Student: The target is a MerR family DNA-binding transcriptional regulator from unclassified Bacillota: MRLHGPDEPVYTIGVAARLLGVNPQTLRQIEREGLLEPARTEANMRLYSQNDLMLLQRICFLVREEGVNLAGVKMILQIESKHGNTTIRYREVTQRVSRGARPDEGNGNS

The starting design is a 66-residue minibinder: PNTLRGTIMLLFKILGEMVEEGASVSEFEKLKDIAERLRGDIRSREMKNLIQTLIDQIEEAIKAAQ

Predicted structure:
Amino acid sequence: MRLHGPDEPVYTIGVAARLLGVNPQTLRQIEREGLLEPARTEANMRLYSQNDLMLLQRICFLVREEGVNLAGVKMILQIESKHGNTTIRYREVTQRVSRGARPDEGNGNS
Amino acid sequence: PNTLRGTIMLLFKILGEMVEEGASVSEFEKLKDIAERLRGDIRSREMKNLIQTLIDQIEEAIKAAQ
Repeated sequence: MRLHGPDEPVYTIGVAARLLGVNPQTLRQIEREGLLEPARTEANMRLYSQNDLMLLQRICFLVREEGVNLAGVKMILQIESKHGNTTIRYREVTQRVSRGARPDEGNGNS
Repeated sequence: PNTLRGTIMLLFKILGEMVEEGASVSEFEKLKDIAERLRGDIRSREMKNLIQTLIDQIEEAIKAAQ
């Protein structure tokens, strides 16, 4: 039986990196690229959930096995964020991927 | 859907929706920019060729919309 839910942040960056077979700096770079934002403790330490690890595995697969750089992975995830099917409207996709002028950078995207 | 090929096929589907809905030249240009940047981020020649087919079809859609 699980000791925590799949969204509960429990893994430190060192543990997550070891489980994924990557350098911790890779996980920091993935965060900087905006691909995944881990939870933080009050001491500002990163904690990853099981669902975070599953997403990270997917990111690593695209990089390692399909030869896609992180910028490309970000575009792939933005393209598929609405269920990865025909319900994604083209305006939403182009807006998420856009690199035009910087509109509101807060919690909005461009 | 979790593969590079799946993502490229999704872009083809999006292009079809844009054509059906009468998207503007500007909107097609944005999709083309996405496809071109994704092509630059891919090393597989097979996948680059598939995305180039997508780019060619976007260019045909732009011509038709002008």

What is the site like?

Tutor: It is mostly helical, with a loop at target Gly67, Val68 and Asn69. The target's helices offer nonpolar side chains such as Met75, Ile76 and Ile79 among charged ones such as Arg58, Glu66, Glu80 and Lys82. All structures and outcomes here are computed, not measured. Each mutant is compared with the reference, the best design so far. Initially that is the starting design, which has no reliable placement on the target.

Student: Is the E21Y, L38V mutant an improvement?

Tutor: No, a predicted regression. The binder's first helix trades an acid for an aromatic ring, and its second gets a shorter, branched side chain. Neither design docks convincingly, so contacts cannot explain it.

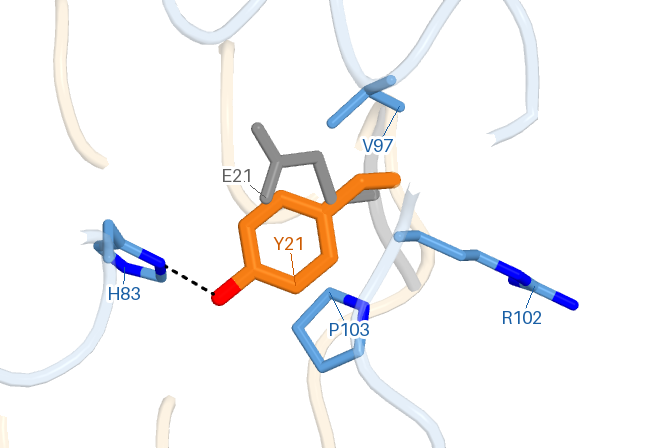
E21Y near target His83, Val97, Arg102 and Pro103, with the old side chain gray, the new orange and target residues blue. Each close-up shows one of several predicted models, with close polar atoms joined by dashes; the discussion ignores those that don't recur across predictions.

Student: Does I14E improve complementarity?

Tutor: No, predicted binding worsens. A charge replaces a nonpolar side chain in the first helix, with no trustworthy pose to show what it meets.

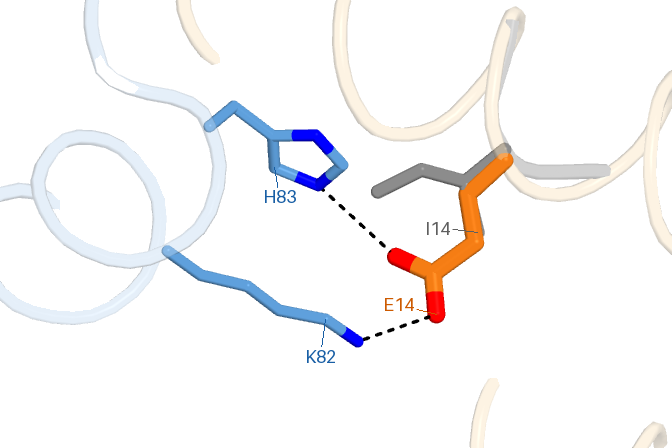
I14E beside target Lys82 and His83.

Student: Is L38Q with I42T a better binder than the reference?

Tutor: No, it is expected to be poorer. The second helix and the following loop each lose hydrophobic surface, but placement stays uncertain and neither substitution is isolated.

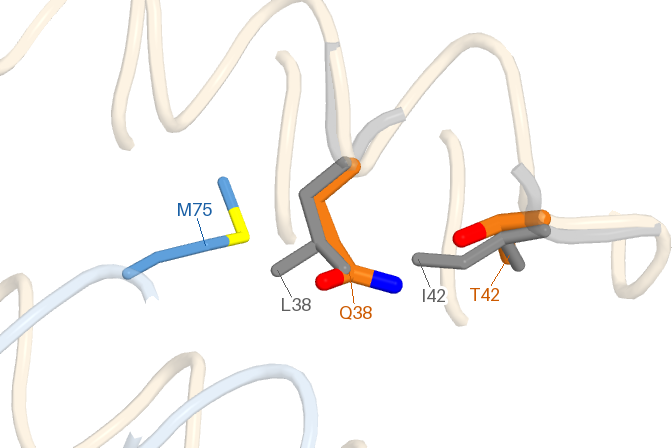
L38Q and I42T with target Met75.

Student: Would I42L lose grip on the target?

Tutor: Yes, its modelled grip loosens. This loop substitution only moves a side-chain branch, and no dependable contacts show why that matters.

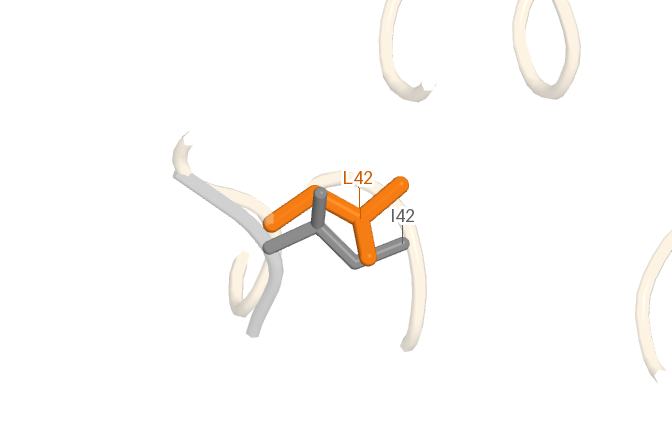
I42L, with no target residue near enough to draw.

Student: What is the verdict on M18H?

Tutor: Unfavourable; predicted binding goes down. A polar ring replaces flexible methionine in the first helix. The pose remains unresolved, and so does the cause.

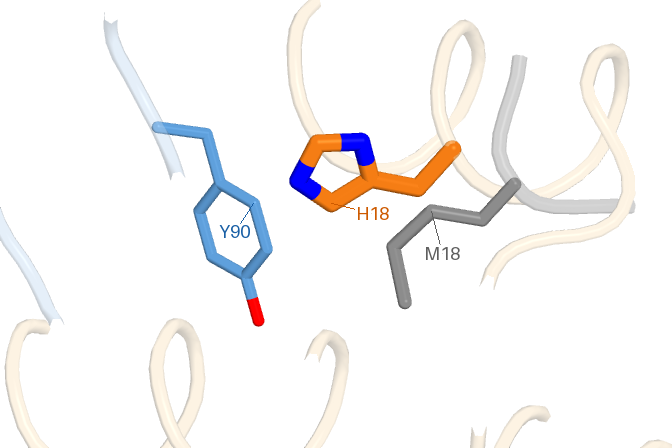
M18H beside target Tyr90.

Student: Does L10T with L38Y represent an improvement?

Tutor: No, it is computed as a step back. The first helix gets a small polar residue and the second a bulky aromatic, again without a credible interface to interpret. The starting design remains the reference.

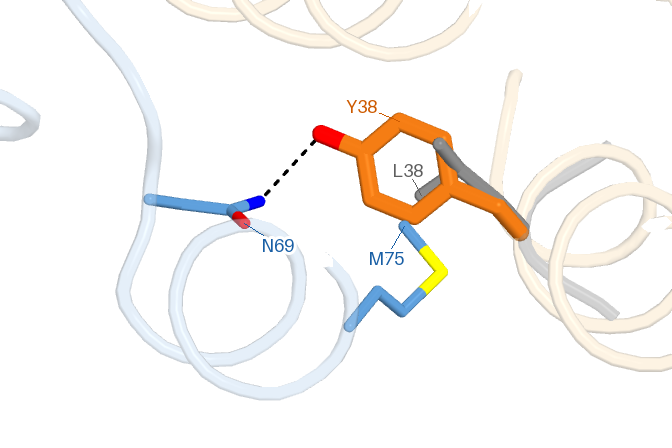
L38Y near target Asn69 and Met75.

Student: Does N2I with R43S improve the fit?

Tutor: Yes, predicted binding improves greatly, and this mutant becomes the reference. A defined pose appears, involving both loop positions. Binder Ile2 rests against target Glu80 and hydrogen bonds through its backbone to target Arg58. Binder Ser43 bonds to the backbone of target Gly67 through both its own backbone and its side chain. A small serine plausibly lets the loops approach more closely than arginine does, though the credit cannot be divided between the substitutions.

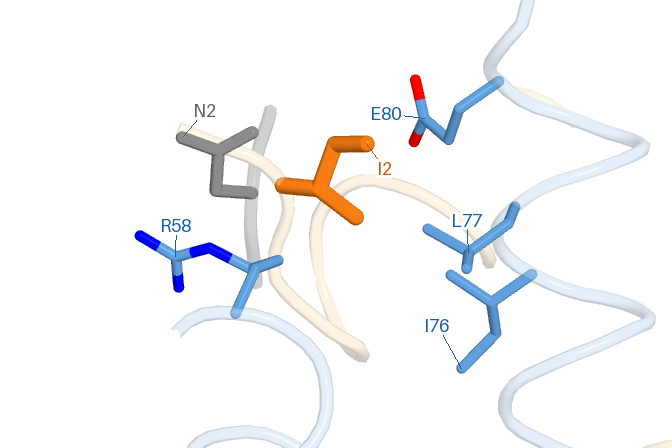
N2I among target Arg58, Ile76, Leu77 and Glu80.

Student: Does I14Q with A23I bind better than this reference?

Tutor: No, it is predicted to be far poorer. In the reference, binder Ile14 lies against target Tyr90 and Val93, and binder Ala23, in a loop, also meets that tyrosine. The mutant has no reliable pose. Added polarity at 14 or bulk at 23 may disrupt this patch.

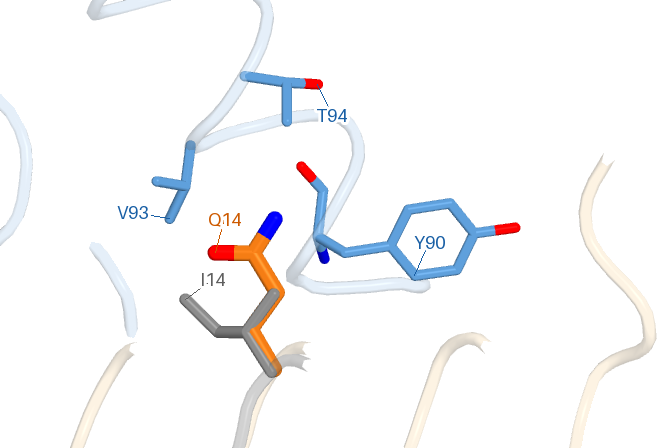
I14Q near target Tyr90, Val93 and Thr94.

Student: Would K13T loosen the grip?

Tutor: Yes, the predicted grip weakens. Both lysine and threonine at this first-helix position only graze target Arg89. Elsewhere, binder Glu17 gains a salt bridge to that arginine, but binder Arg37 nears the like-charged target Arg99, and binder Ile2 loses its bond to target Arg58. Those costs may outweigh the gain.

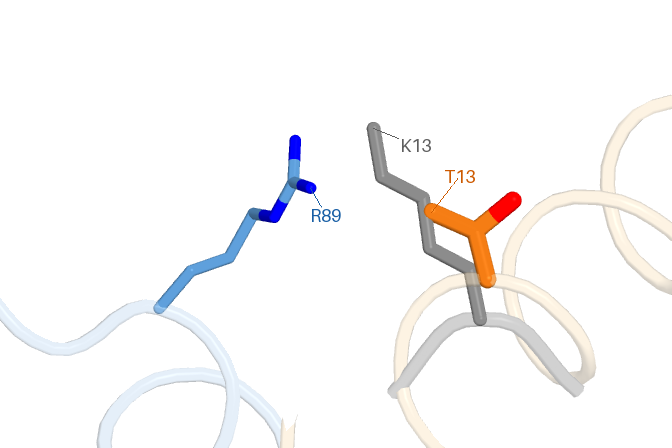
K13T beside target Arg89.

Student: How would you judge A23Y?

Tutor: Unfavourable; computed binding falls. The new ring touches target Tyr90, as alanine does, but binder Ile14 loses target Val93 and binder Glu27 loses its salt bridge to target Arg91. Bulk in this loop may displace neighbouring contacts, which would also fit the mutant containing A23I.

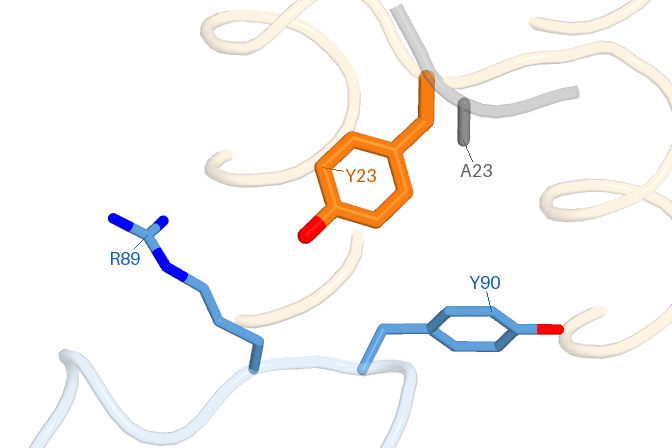
A23Y near target Arg89 and Tyr90.

Student: Is R37L an improvement?

Tutor: No, a large predicted regression. Binder Arg37, in the second helix, leans on target Met75, and with leucine the whole placement becomes uncertain. Arginine's long stem and charged tip may supply something a short hydrophobic group cannot.

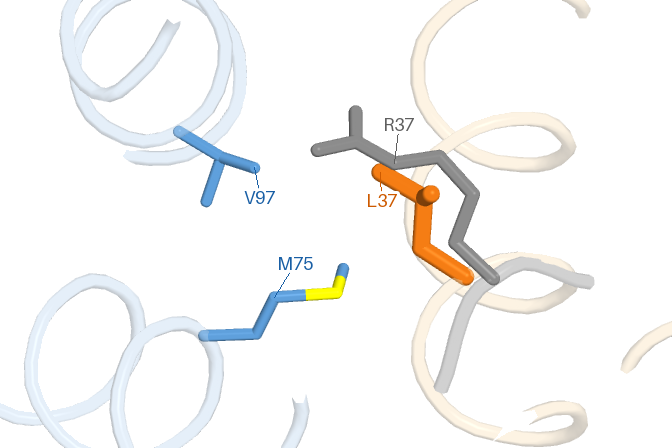
R37L near target Met75 and Val97.

Student: Does D41N improve complementarity?

Tutor: Yes, modelled binding improves, and D41N is carried forward. At the end of the second helix, binder Asn41 keeps aspartate's hydrogen bonds to target Asn69 and its packing against target Asn69, Ala71 and Gly72, though a bond to that glycine's backbone disappears. Binder Leu38 also switches from target Ile76 to Met75. A neutral amide is probably cheaper to tuck away from water than a carboxylate.

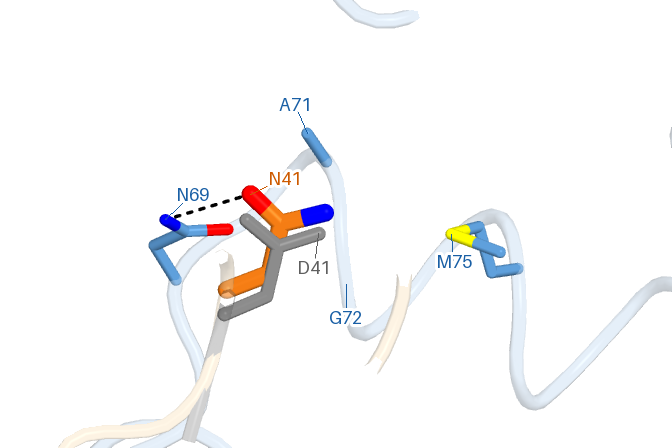
D41N among target Asn69, Ala71, Gly72 and Met75.

Student: Is E21D with R37I better than the reference?

Tutor: No, it is the poorer binder in prediction. Binder Asp21 sits against target Tyr90, which glutamate only brushes, and binder Ile37 retains contact with target Met75. Binder Leu38 slips back from target Met75 to Ile76. Losing arginine may again be costly, although E21D could contribute.

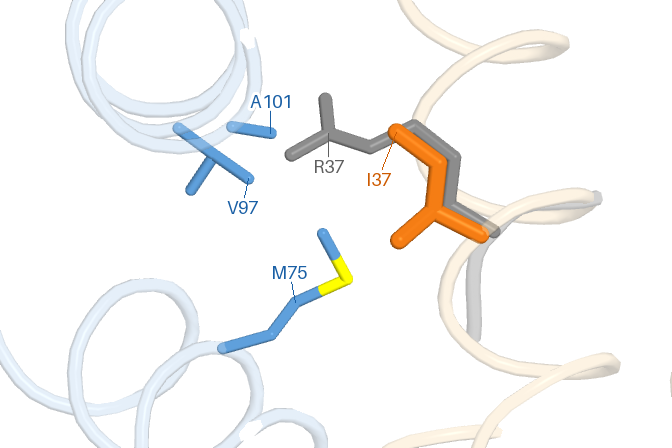
R37I near target Met75, Val97 and Ala101.

Student: Would T3N with L38M lose grip?

Tutor: Yes, its grip is expected to loosen. Binder Thr3, in the opening loop, skims target Phe61, Leu62, Glu66 and Glu80; asparagine reaches only Leu62 and Glu66. Binder Met38 meets target Met75 as leucine does, while binder Ile2 stops packing against target Arg58. The loss may therefore lie near the binder's N-terminus.

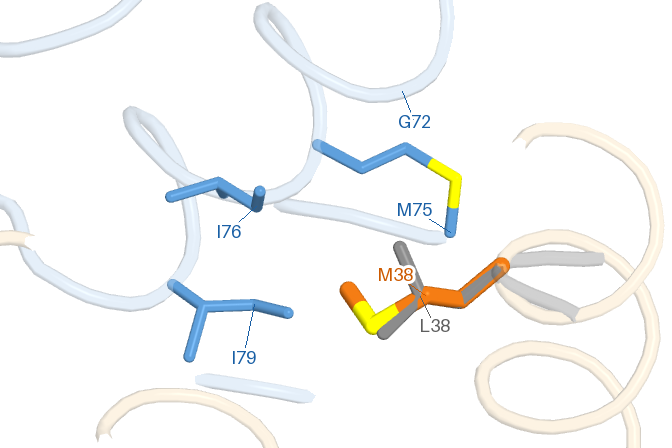
L38M among target Gly72, Met75, Ile76 and Ile79.

Student: What verdict does I14E with D56K get?

Tutor: Favourable; predicted binding goes up, and both substitutions join the reference. Binder position 14 exchanges packing against target Tyr90 and Val93 for a salt bridge with target Lys82. Binder Met18 and Ala23 also leave that tyrosine, and binder Leu10 moves from target Ile79 to Glu80. Position 56, in the binder's third helix, has no lasting target contact before or after.

The salt bridge is the likeliest explanation, but D56K may act indirectly. I14E alone does worse in the starting design, so its value may depend on an established pose that brings the charges together.

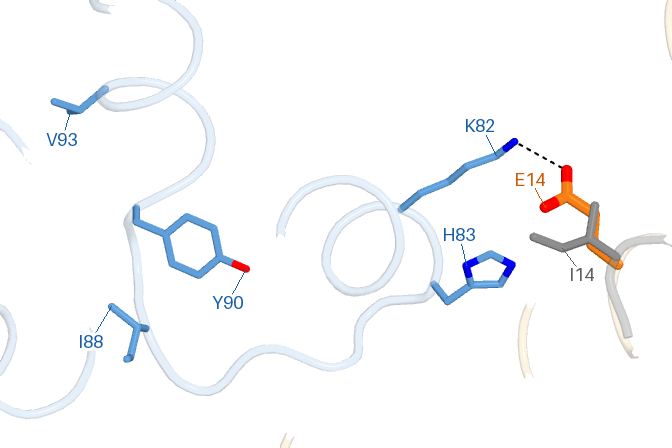
I14E with target Lys82, His83, Ile88, Tyr90 and Val93.

Student: Does L10Y represent an improvement?

Tutor: No, predicted binding drops sharply, and the reference stands. Binder Leu10, in the first helix, fits against target Glu80 and His83; tyrosine meets target Ile79 and His83, and the pose shifts. Binder Leu38 gains target Ile76, but binder Thr7, Leu11 and Glu14 lose their respective hydrogen bond, packing and salt bridge with target Glu80, Ile79 and Lys82. The ring seems too large to leave this helix seated as before.

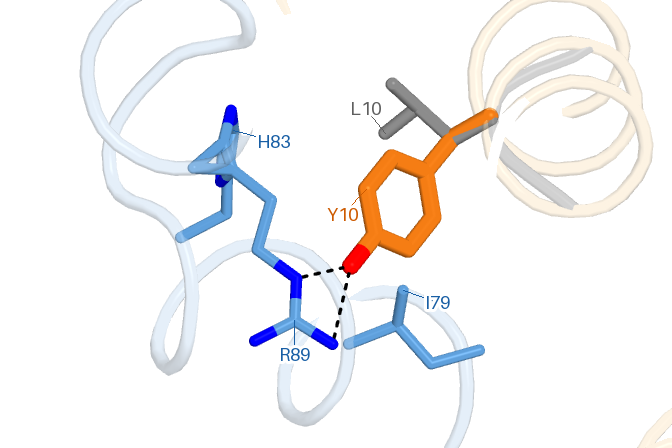
L10Y near target Ile79, His83 and Arg89.

Student: Which design is best overall?

Tutor: The one carrying N2I, I14E, D41N, R43S and D56K, which has a confidently modelled interface and is predicted to bind far better than the start: PITLRGTIMLLFKELGEMVEEGASVSEFEKLKDIAERLRGNISSREMKNLIQTLIKQIEEAIKAAQ

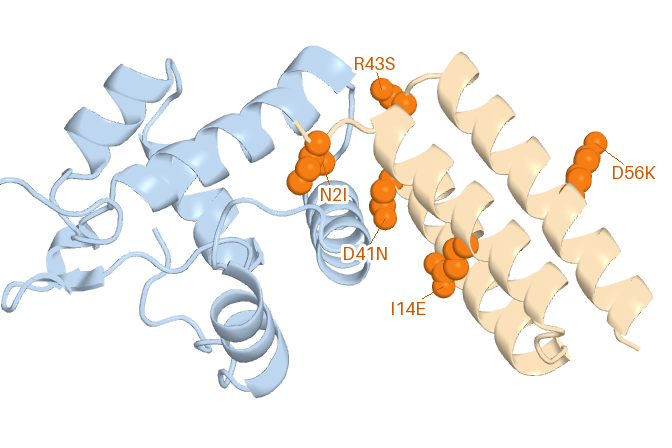
The whole complex, with the target pale blue, the binder pale orange and side chains that differ from the start as orange spheres.

Student: What does this target want from a binder?

Tutor: The predictions favor compact, neutral hydrogen-bonding residues against the target's loop. Binder Asn41 and Ser43 pair with target Asn69 and Gly67 through backbone and side chain alike, while binder Ile42 covers target Val68. Nearby, they favor a long arginine at binder position 37 and leucine at 38, both against target Met75.

At the binder's N-terminal end, nonpolar Ile2 rests on target Arg58 and Glu80, and the backbone of binder Leu4 bonds to target Glu66. Binder Thr7 combines packing against target Ile76 and Ile79 with a hydrogen bond to target Glu80. Leucines at binder positions 10 and 11 continue that surface, and an acid at 14 reaches target Lys82.

The predictions disfavor tyrosine at binder positions 10 and 23, threonine at 13, and shorter hydrophobic replacements for binder Arg37. Every mutant replacing binder Leu38 also fares worse, though always alongside another substitution. Above all, they favor side chains that fit without disturbing the hydrogen bonds and packing elsewhere along the site.